# A minibinder for a Fis family transcriptional regulator

The target is a Fis family transcriptional regulator from Chloroflexineae, possibly a single domain of it.

Target sequence: MPVTLAEVQQLAEQLTPAEQAQLIAHLARRLAETTLIEFPPIPGYSTEDVRSLAREALAVKLYAQGSVSAGWAAQTLGISRRAFLDLLGAYRVPEFDDQIDVAAEARHE

Starting binder: SPEPVLTILIVPKENKERFLEIFREIAKRRGVNVTEEEYELVKELTDEDGPYEFEIDGTEFLLVVTKDELILLMYPEEN

Backbone model:
Amino acid sequence: MPVTLAEVQQLAEQLTPAEQAQLIAHLARRLAETTLIEFPPIPGYSTEDVRSLAREALAVKLYAQGSVSAGWAAQTLGISRRAFLDLLGAYRVPEFDDQIDVAAEARHE
Amino acid sequence: SPEPVLTILIVPKENKERFLEIFREIAKRRGVNVTEEEYELVKELTDEDGPYEFEIDGTEFLLVVTKDELILLMYPEEN
């Protein structure tokens, strides 16, 4: 494990845009392999708390990776689109292409 | 050790059969009885994008189907 993230970032900046796209696709494929994760009881959290947190974290993750719109995520969580966008600040997730998301959301309804 | 409070399964969409196999395995391990009718319904859901919430044998599930992934969250029963 001698490679650091900083070293990888430095090397990746030397790639052409096409090579960067290929690297991203490769890494995404590897991360998309089967993942099974199980969590033991979490001190201070009820089952209902865990359910709510898991739904929230999943919606944020899917939005951040570009898999769903802000509207979809908000609807899934049962909150307003504005509330979902505010929530992204707590996860330190930047808001991207809100106008594009509106168009995509309309198409998927 | 105690039963998990949250189980997360993520599988590439092209590996649908692997997803379904693991879904049955984790349900069985947790004592969740999945009928053949329920299994076939879950199988059909994996063909269409969307979130799907459902309950099987008292256990709640969230299945999220995207263009790339099949994602399952399995929650514990309350005591």

All structures here are computed, and every effect on binding is judged from those models rather than measured.

## Around the binder's first strand

Step 1 builds the p.Thr7Asn and p.Leu62Phe variant from the starting design, the first parent, and it is predicted to bind about equally well. In the binder's first strand, Thr7 hydrogen-bonds to target Glu38, whereas Asn7 only grazes it, and a backbone bond from binder Val5 to target Phe39 also disappears. In the third strand, Phe62 reaches target Arg55, Leu58 and Thr76, where leucine made little contact. Gain and loss may cancel, and the parent stays.

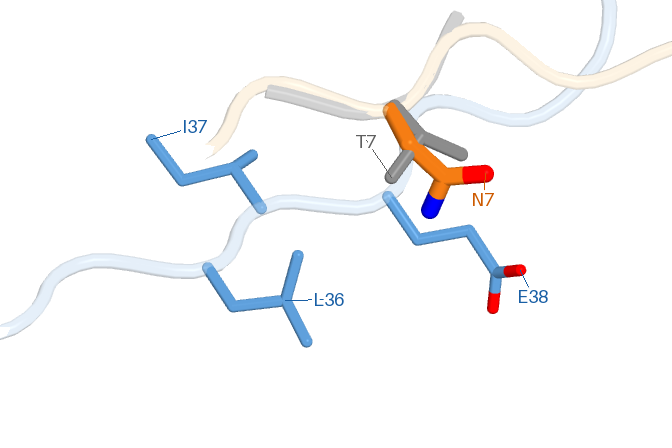
The p.Thr7Asn site, with the old side chain gray, the new one orange, and target Leu36, Ile37 and Glu38 blue. Here and below, any dashes link polar atoms that lie close in one sampled model; the text goes by what most predictions agree on, which may be fewer bonds.

In step 2, once p.Leu6His and p.Arg29Leu are in the sequence, predicted affinity is far lower. Binder Leu6 lies against target Phe39, Val50 and Ala54, a greasy patch that probably suits histidine poorly. Arg29, in the binder's first helix, forms a salt bridge with target Glu38 that leucine cannot make. The variant has no reliable modelled placement, so its contacts are unknown, and it is dropped.

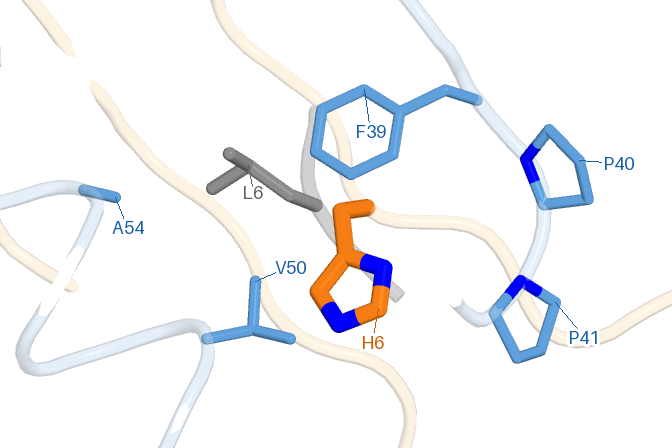
The p.Leu6His substitution beside target Phe39, Val50 and Ala54.

For step 3, the pair p.Ile26Val and p.Pro51Ala is roughly neutral as far as modelled binding goes. Val26 in the binder's helix still meets target Leu36, and Ala51 in its second strand still meets target Trp72. Slightly smaller nonpolar side chains seem adequate at both sites. The parent is unchanged.

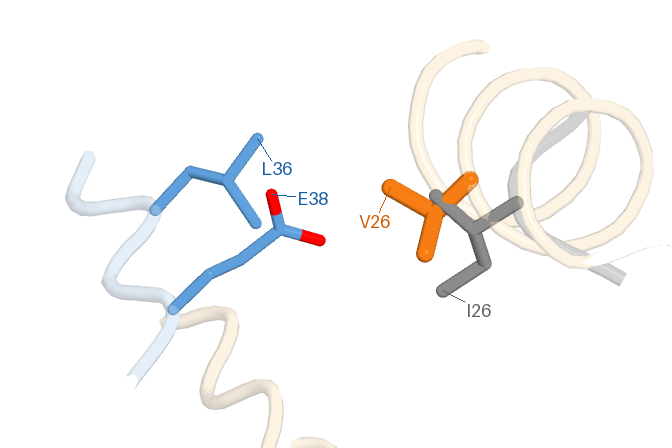
The p.Ile26Val substitution with target Leu36 and Glu38.

The step 4 substitutions, p.Ile8Val and p.Arg29Lys, are also about neutral for predicted binding and are not kept. Binder Val8 preserves the backbone hydrogen bond to target Ile37 and the contact with Phe39. Lys29 retains the positive charge and the salt bridge to target Glu38, so both replacements appear to do the original jobs.

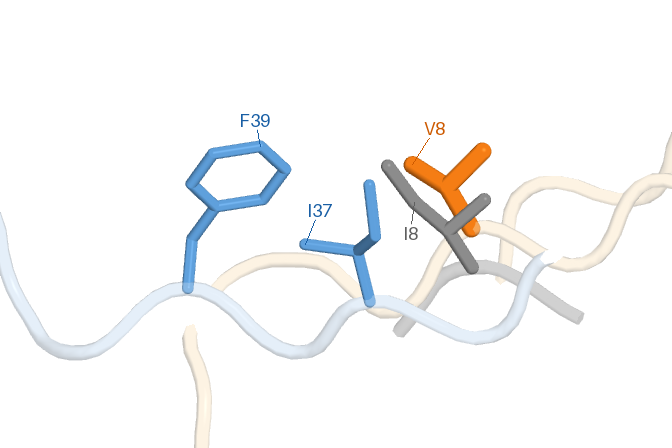
The p.Ile8Val substitution next to target Ile37 and Phe39.

In step 5, p.Val5Ile and p.Leu62Phe make predicted binding stronger, and this variant becomes the parent. Like valine, binder Ile5 bonds to the backbone of target Phe39 and nestles among Phe39, Pro40, Pro41 and Val50, now with one more carbon. Phe62 again covers target Arg55, Leu58 and Thr76, while binder Val64 and Thr66 pick up target Leu58 and Leu62, respectively. Fuller nonpolar packing is a plausible cause, though neither substitution is tested alone.

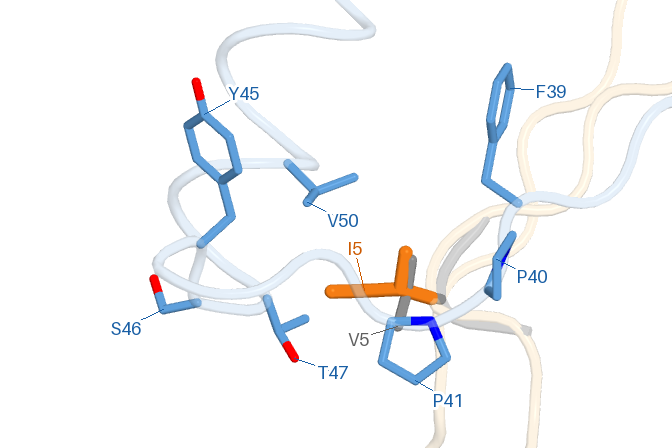
The p.Val5Ile substitution among target Phe39, Pro40, Pro41 and Val50.

## The sheet facing the target's helices

Step 6 builds the p.Glu53Asp and p.Tyr75Phe variant, which is the stronger binder in the model, so both are carried forward. Asp53, in the binder's second strand, keeps the salt bridge to target Arg55 with a shorter side chain. In the fourth strand, Tyr75 rests against target Arg51, and Phe75 adds Val50 and Ala54. Removing the hydroxyl may let the ring settle onto this nonpolar surface, although the aspartate could contribute too.

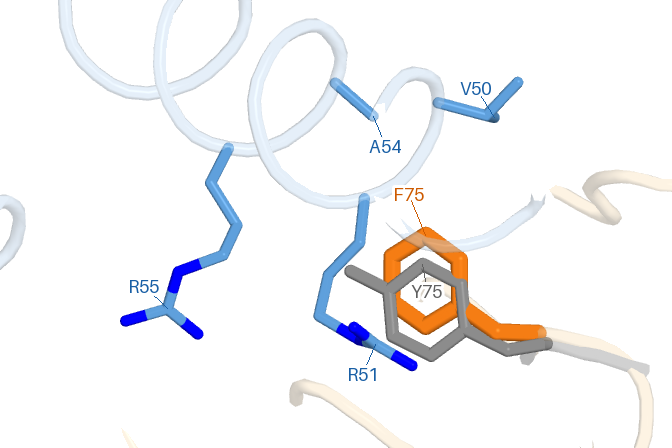
The p.Tyr75Phe substitution against target Val50, Arg51 and Ala54.

With p.Ile71Val and p.Pro76Lys in the sequence at step 7, affinity is expected to be higher, and the pair joins the parent. The substituted residues' own contacts do not explain this. Fourth-strand Val71 keeps target Leu58 but loses Leu62, and loop residue Lys76 only brushes target Thr47, which proline lay against. Elsewhere, binder Thr66 and Asp68 engage target Ser67, and binder Glu69 regains a salt bridge to target Lys61 lost in step 6. A small shift in seating may be responsible.

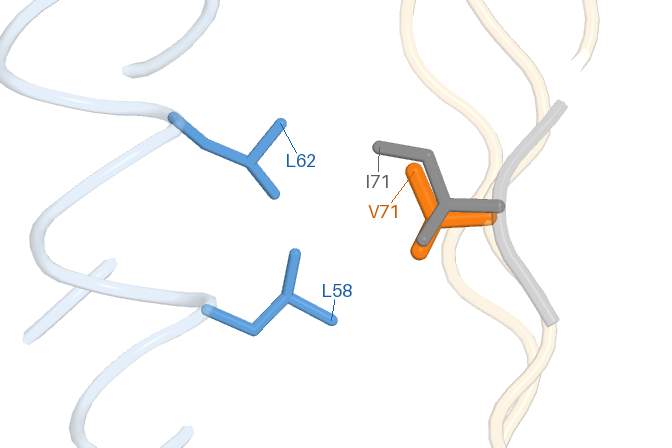
The p.Ile71Val substitution near target Leu58 and Leu62.

## Loops and edges of the interface

In step 8, the combination of p.Ile5Gly and p.Glu78Asp is detrimental to predicted binding and is discarded. Glycine removes the binder side chain that spans target Phe39, Pro40, Pro41, Thr47 and Val50, and the backbone bond to Phe39 goes too. Its flexibility is also generally unfavorable in a strand. Near the binder's C-terminus, Asp78 loses the hydrogen bond that glutamate made to target Thr47, so either loss could matter.

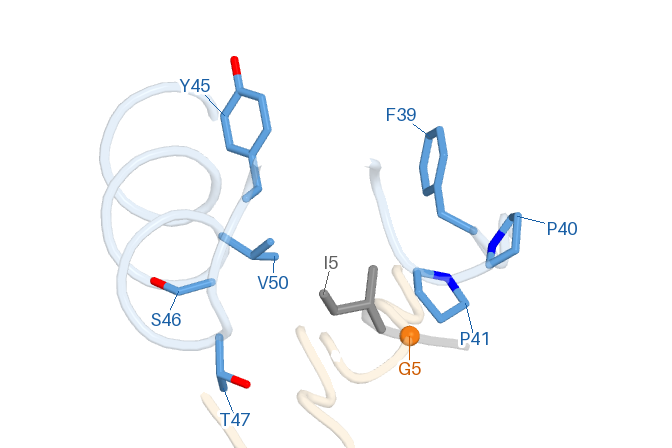
The p.Ile5Gly substitution beside target Phe39, Pro40, Pro41, Thr47 and Val50.

The step 9 changes, p.Glu3Thr and p.Glu69Ala, hurt modelled binding, and the parent stands. Binder position 3, in a loop, hardly reaches target Pro41 with either residue. Ala69, in the fourth strand, gives up both glutamate's salt bridge to target Lys61 and its hydrogen bond to Gln65, and the adjoining binder loop releases target Ser67. Losing this polar cluster is the likelier explanation.

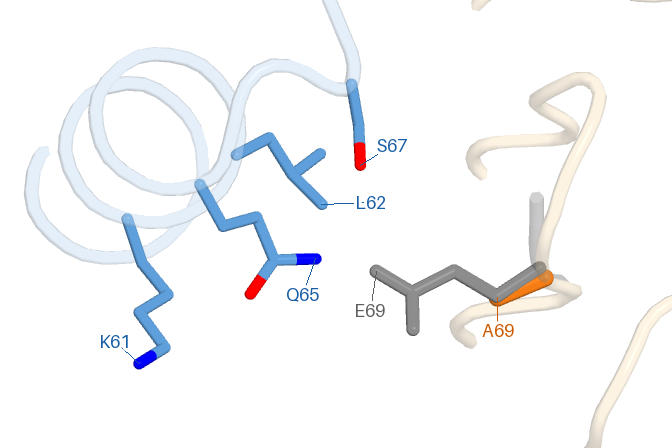
The p.Glu69Ala substitution with target Lys61, Gln65 and Ser67.

At step 10, p.Ile22Leu and p.Pro51Leu make predicted binding much weaker and are rejected. The contacts say little about why: binder helix residue 22 still skims target Thr34, and Leu51 meets target Trp72 and Thr76 as proline did. Farther away, binder Leu9 loses target Leu36, and the bridge from binder Glu69 to target Lys61 opens. Since alanine at 51 was tolerated in step 3, leucine may be too bulky there, or Leu22 may disturb the binder's own packing.

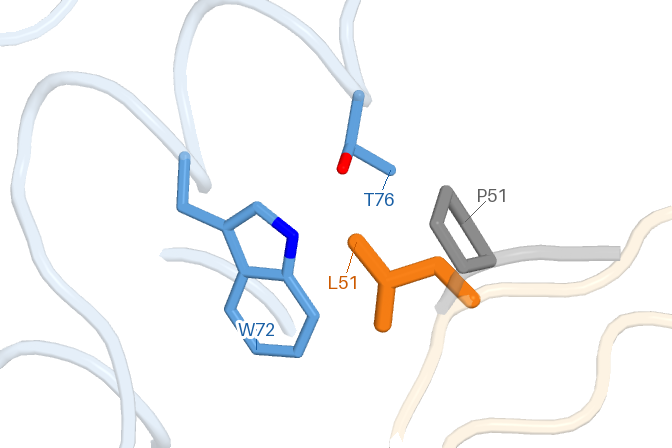
The p.Pro51Leu substitution against target Trp72 and Thr76.

Step 11 builds the p.Pro12Phe and p.Phe75His variant, which is computed to be the weaker binder and is set aside. At the end of the binder's first strand, Phe12 touches target Leu31 in place of proline's partner, Glu33, and binder Ile5 and Leu9 lose some packing. His75 keeps target Arg51 but loses Ala54. A more polar ring fitting poorly there would agree with step 6, though Phe12 may share the blame.

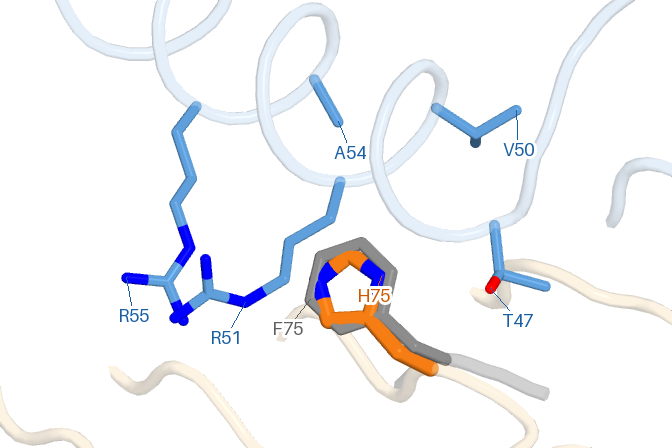
The p.Phe75His substitution near target Val50, Arg51 and Ala54.

Once p.Asp68Lys and p.Glu78Asp are introduced in step 12, predicted affinity is essentially unchanged, as is the parent. Binder loop residue Lys68 lacks aspartate's hydrogen bond to target Ser67, but binder Glu69 bonds to Ser67 while giving up target Lys61. These polar partners seem able to rearrange. This time Asp78 holds on to target Thr47, which suggests that glycine was the main problem in step 8.

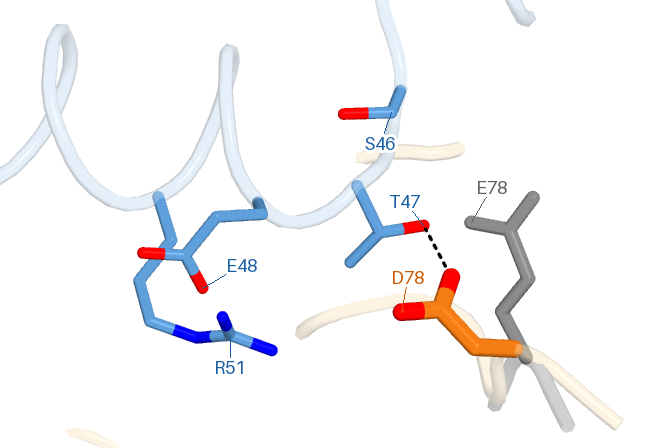
The p.Glu78Asp substitution beside target Thr47 and Arg51.

For step 13, p.Arg18Val with p.Ile22Thr is close to neutral for predicted binding and is not adopted. Both binder helix positions start with only glancing contact to target Thr34, which Val18 keeps and Thr22 loses, so little seems to be at stake. Binder Leu9 also slips off target Leu36, making that loss an unlikely sole cause of the drop in step 10.

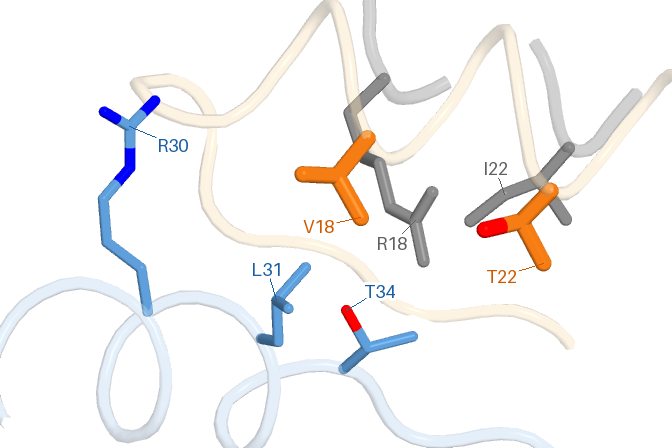
The p.Arg18Val and p.Ile22Thr substitutions near target Arg30, Leu31 and Thr34.

## Along the binder's first and fourth strands

The step 14 substitutions, p.Leu9Gln and p.Leu73Lys, hurt predicted binding severely and are not retained. Binder Gln9 makes only faint contact with leucine's partner, target Leu36, and binder Ile10 loses its packing with target Thr35. Lys73 still lies on target Ala54 and Leu58 and even hydrogen-bonds to the Ala54 backbone. That bond probably cannot repay the cost of putting a charge on a nonpolar patch, though the two substitutions are not separated.

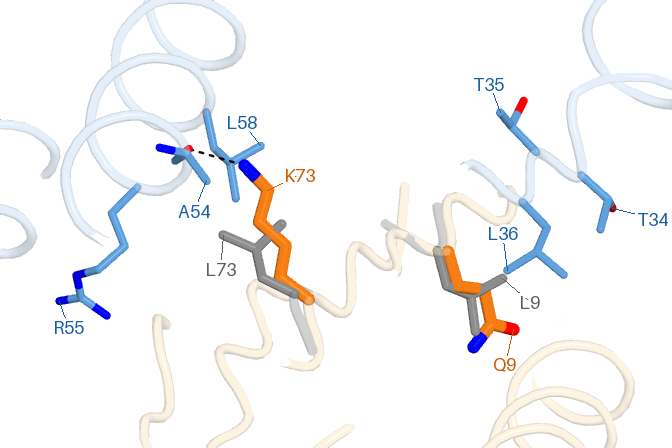
The p.Leu73Lys and p.Leu9Gln substitutions with target Thr35, Leu36, Ala54 and Leu58.

In step 15, p.Ile5Val and p.Leu9Lys make modelled binding weaker, so the parent remains. Binder Val5 keeps its backbone bond, but its packing shrinks to target Pro41 and Val50. Lys9 lies along target Thr35 and Leu36, presumably using its hydrocarbon stem, while binder Ile8 and Ile10 lose packing with target Phe39 and Thr35, respectively. The strand appears less snug, and either substitution could be the cause.

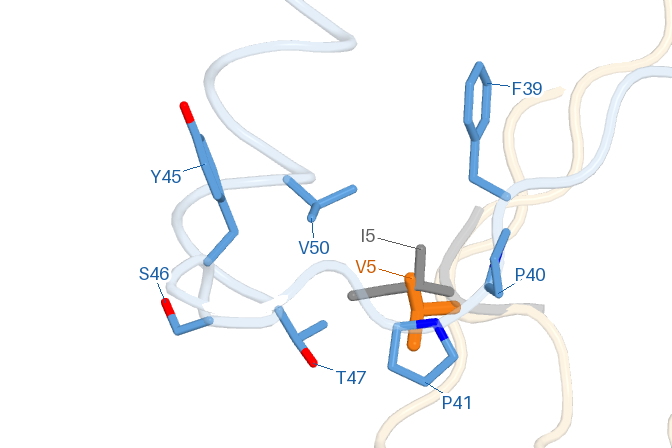
The p.Ile5Val substitution among target Phe39, Pro40, Pro41 and Val50.

Step 16 builds the p.Leu6Gln and p.Lys76Arg variant, which is predicted to be much the weaker binder and is dropped. Binder Gln6 keeps the backbone bond to target Phe39 but loses Ala54, and neighboring Ile5 and Thr7 shed contacts. Arg76 has no persistent partner, though lysine had little to lose. Together with step 2, this suggests that position 6 needs a nonpolar side chain.

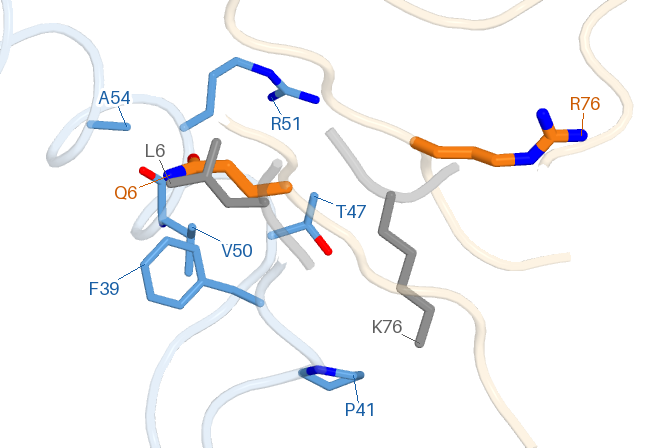
The p.Leu6Gln and p.Lys76Arg substitutions with target Phe39, Thr47, Val50 and Ala54.

With p.Ile10Asn and p.Phe75Asp in place at step 17, expected affinity is far lower, and neither is kept. Binder Asn10 retains the backbone bond to target Thr35 but not isoleucine's packing against it. Asp75 gains a salt bridge to target Arg51 and contact with Thr47 but abandons Ala54, and binder Phe62, Val64 and Thr66 each lose a partner. The new charge pair apparently cannot make up for the nonpolar contact lost across the two sites.

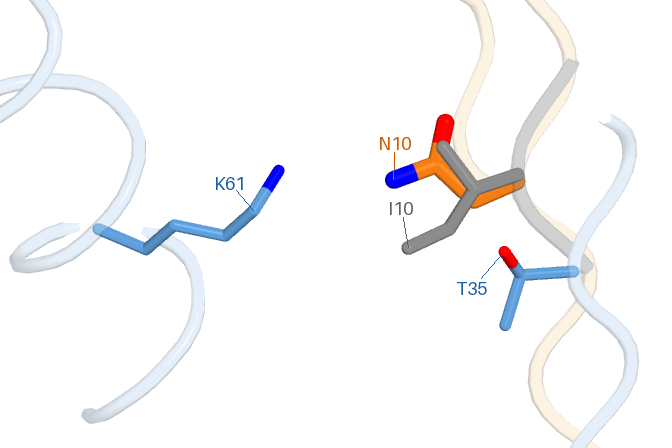
The p.Ile10Asn substitution with target Thr35 and Lys61.

## The whole interface

The best design is the step 7 variant, carrying p.Val5Ile, p.Glu53Asp, p.Leu62Phe, p.Ile71Val, p.Tyr75Phe and p.Pro76Lys. It is predicted to bind far better than the starting design, with a confidently modelled interface.

Final binder: SPEPILTILIVPKENKERFLEIFREIAKRRGVNVTEEEYELVKELTDEDGPYDFEIDGTEFFLVVTKDELVLLMFKEEN

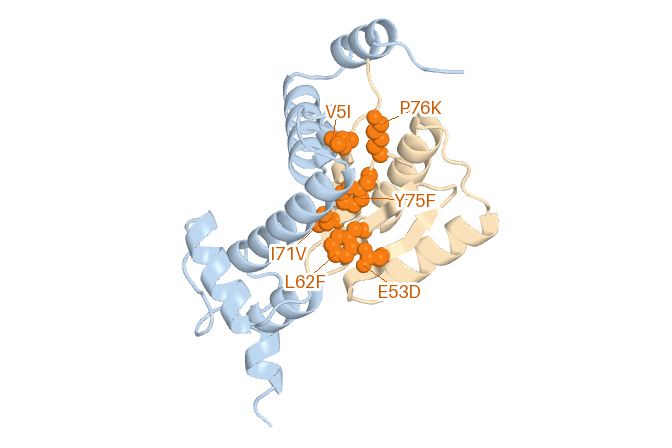
The final complex, with the target pale blue, the binder pale orange, and side chains that differ from the start as orange spheres.

The predictions favor a binder strand whose backbone pairs with target Thr35, Ile37 and Phe39. Its side chains should be nonpolar: isoleucine at 5, leucine at 6 and 9, isoleucine or valine at 8, and isoleucine at 10. Binder Thr7 and a positive residue at 29 complement target Glu38.

Against the target's helices, the models favor phenylalanine at binder positions 62 and 75, leucine at 73 and valine at 64 and 71, covering target Ala54, Leu58 and their neighbors. A small residue at 51 suits target Trp72. Around this core, binder Glu60, Asp53 and Glu69 pair with target Arg51, Arg55 and Lys61, respectively, while binder positions 18, 68 and 78 look more forgiving.

Because substitutions always come in pairs, these individual preferences are inferences. The designs predicted to fare worse put glycine at 5, bulk at 51, alanine at 69, or polar and charged residues at 6, 9, 10, 73 or 75. Such changes look best avoided, even when they offer a new hydrogen bond or salt bridge.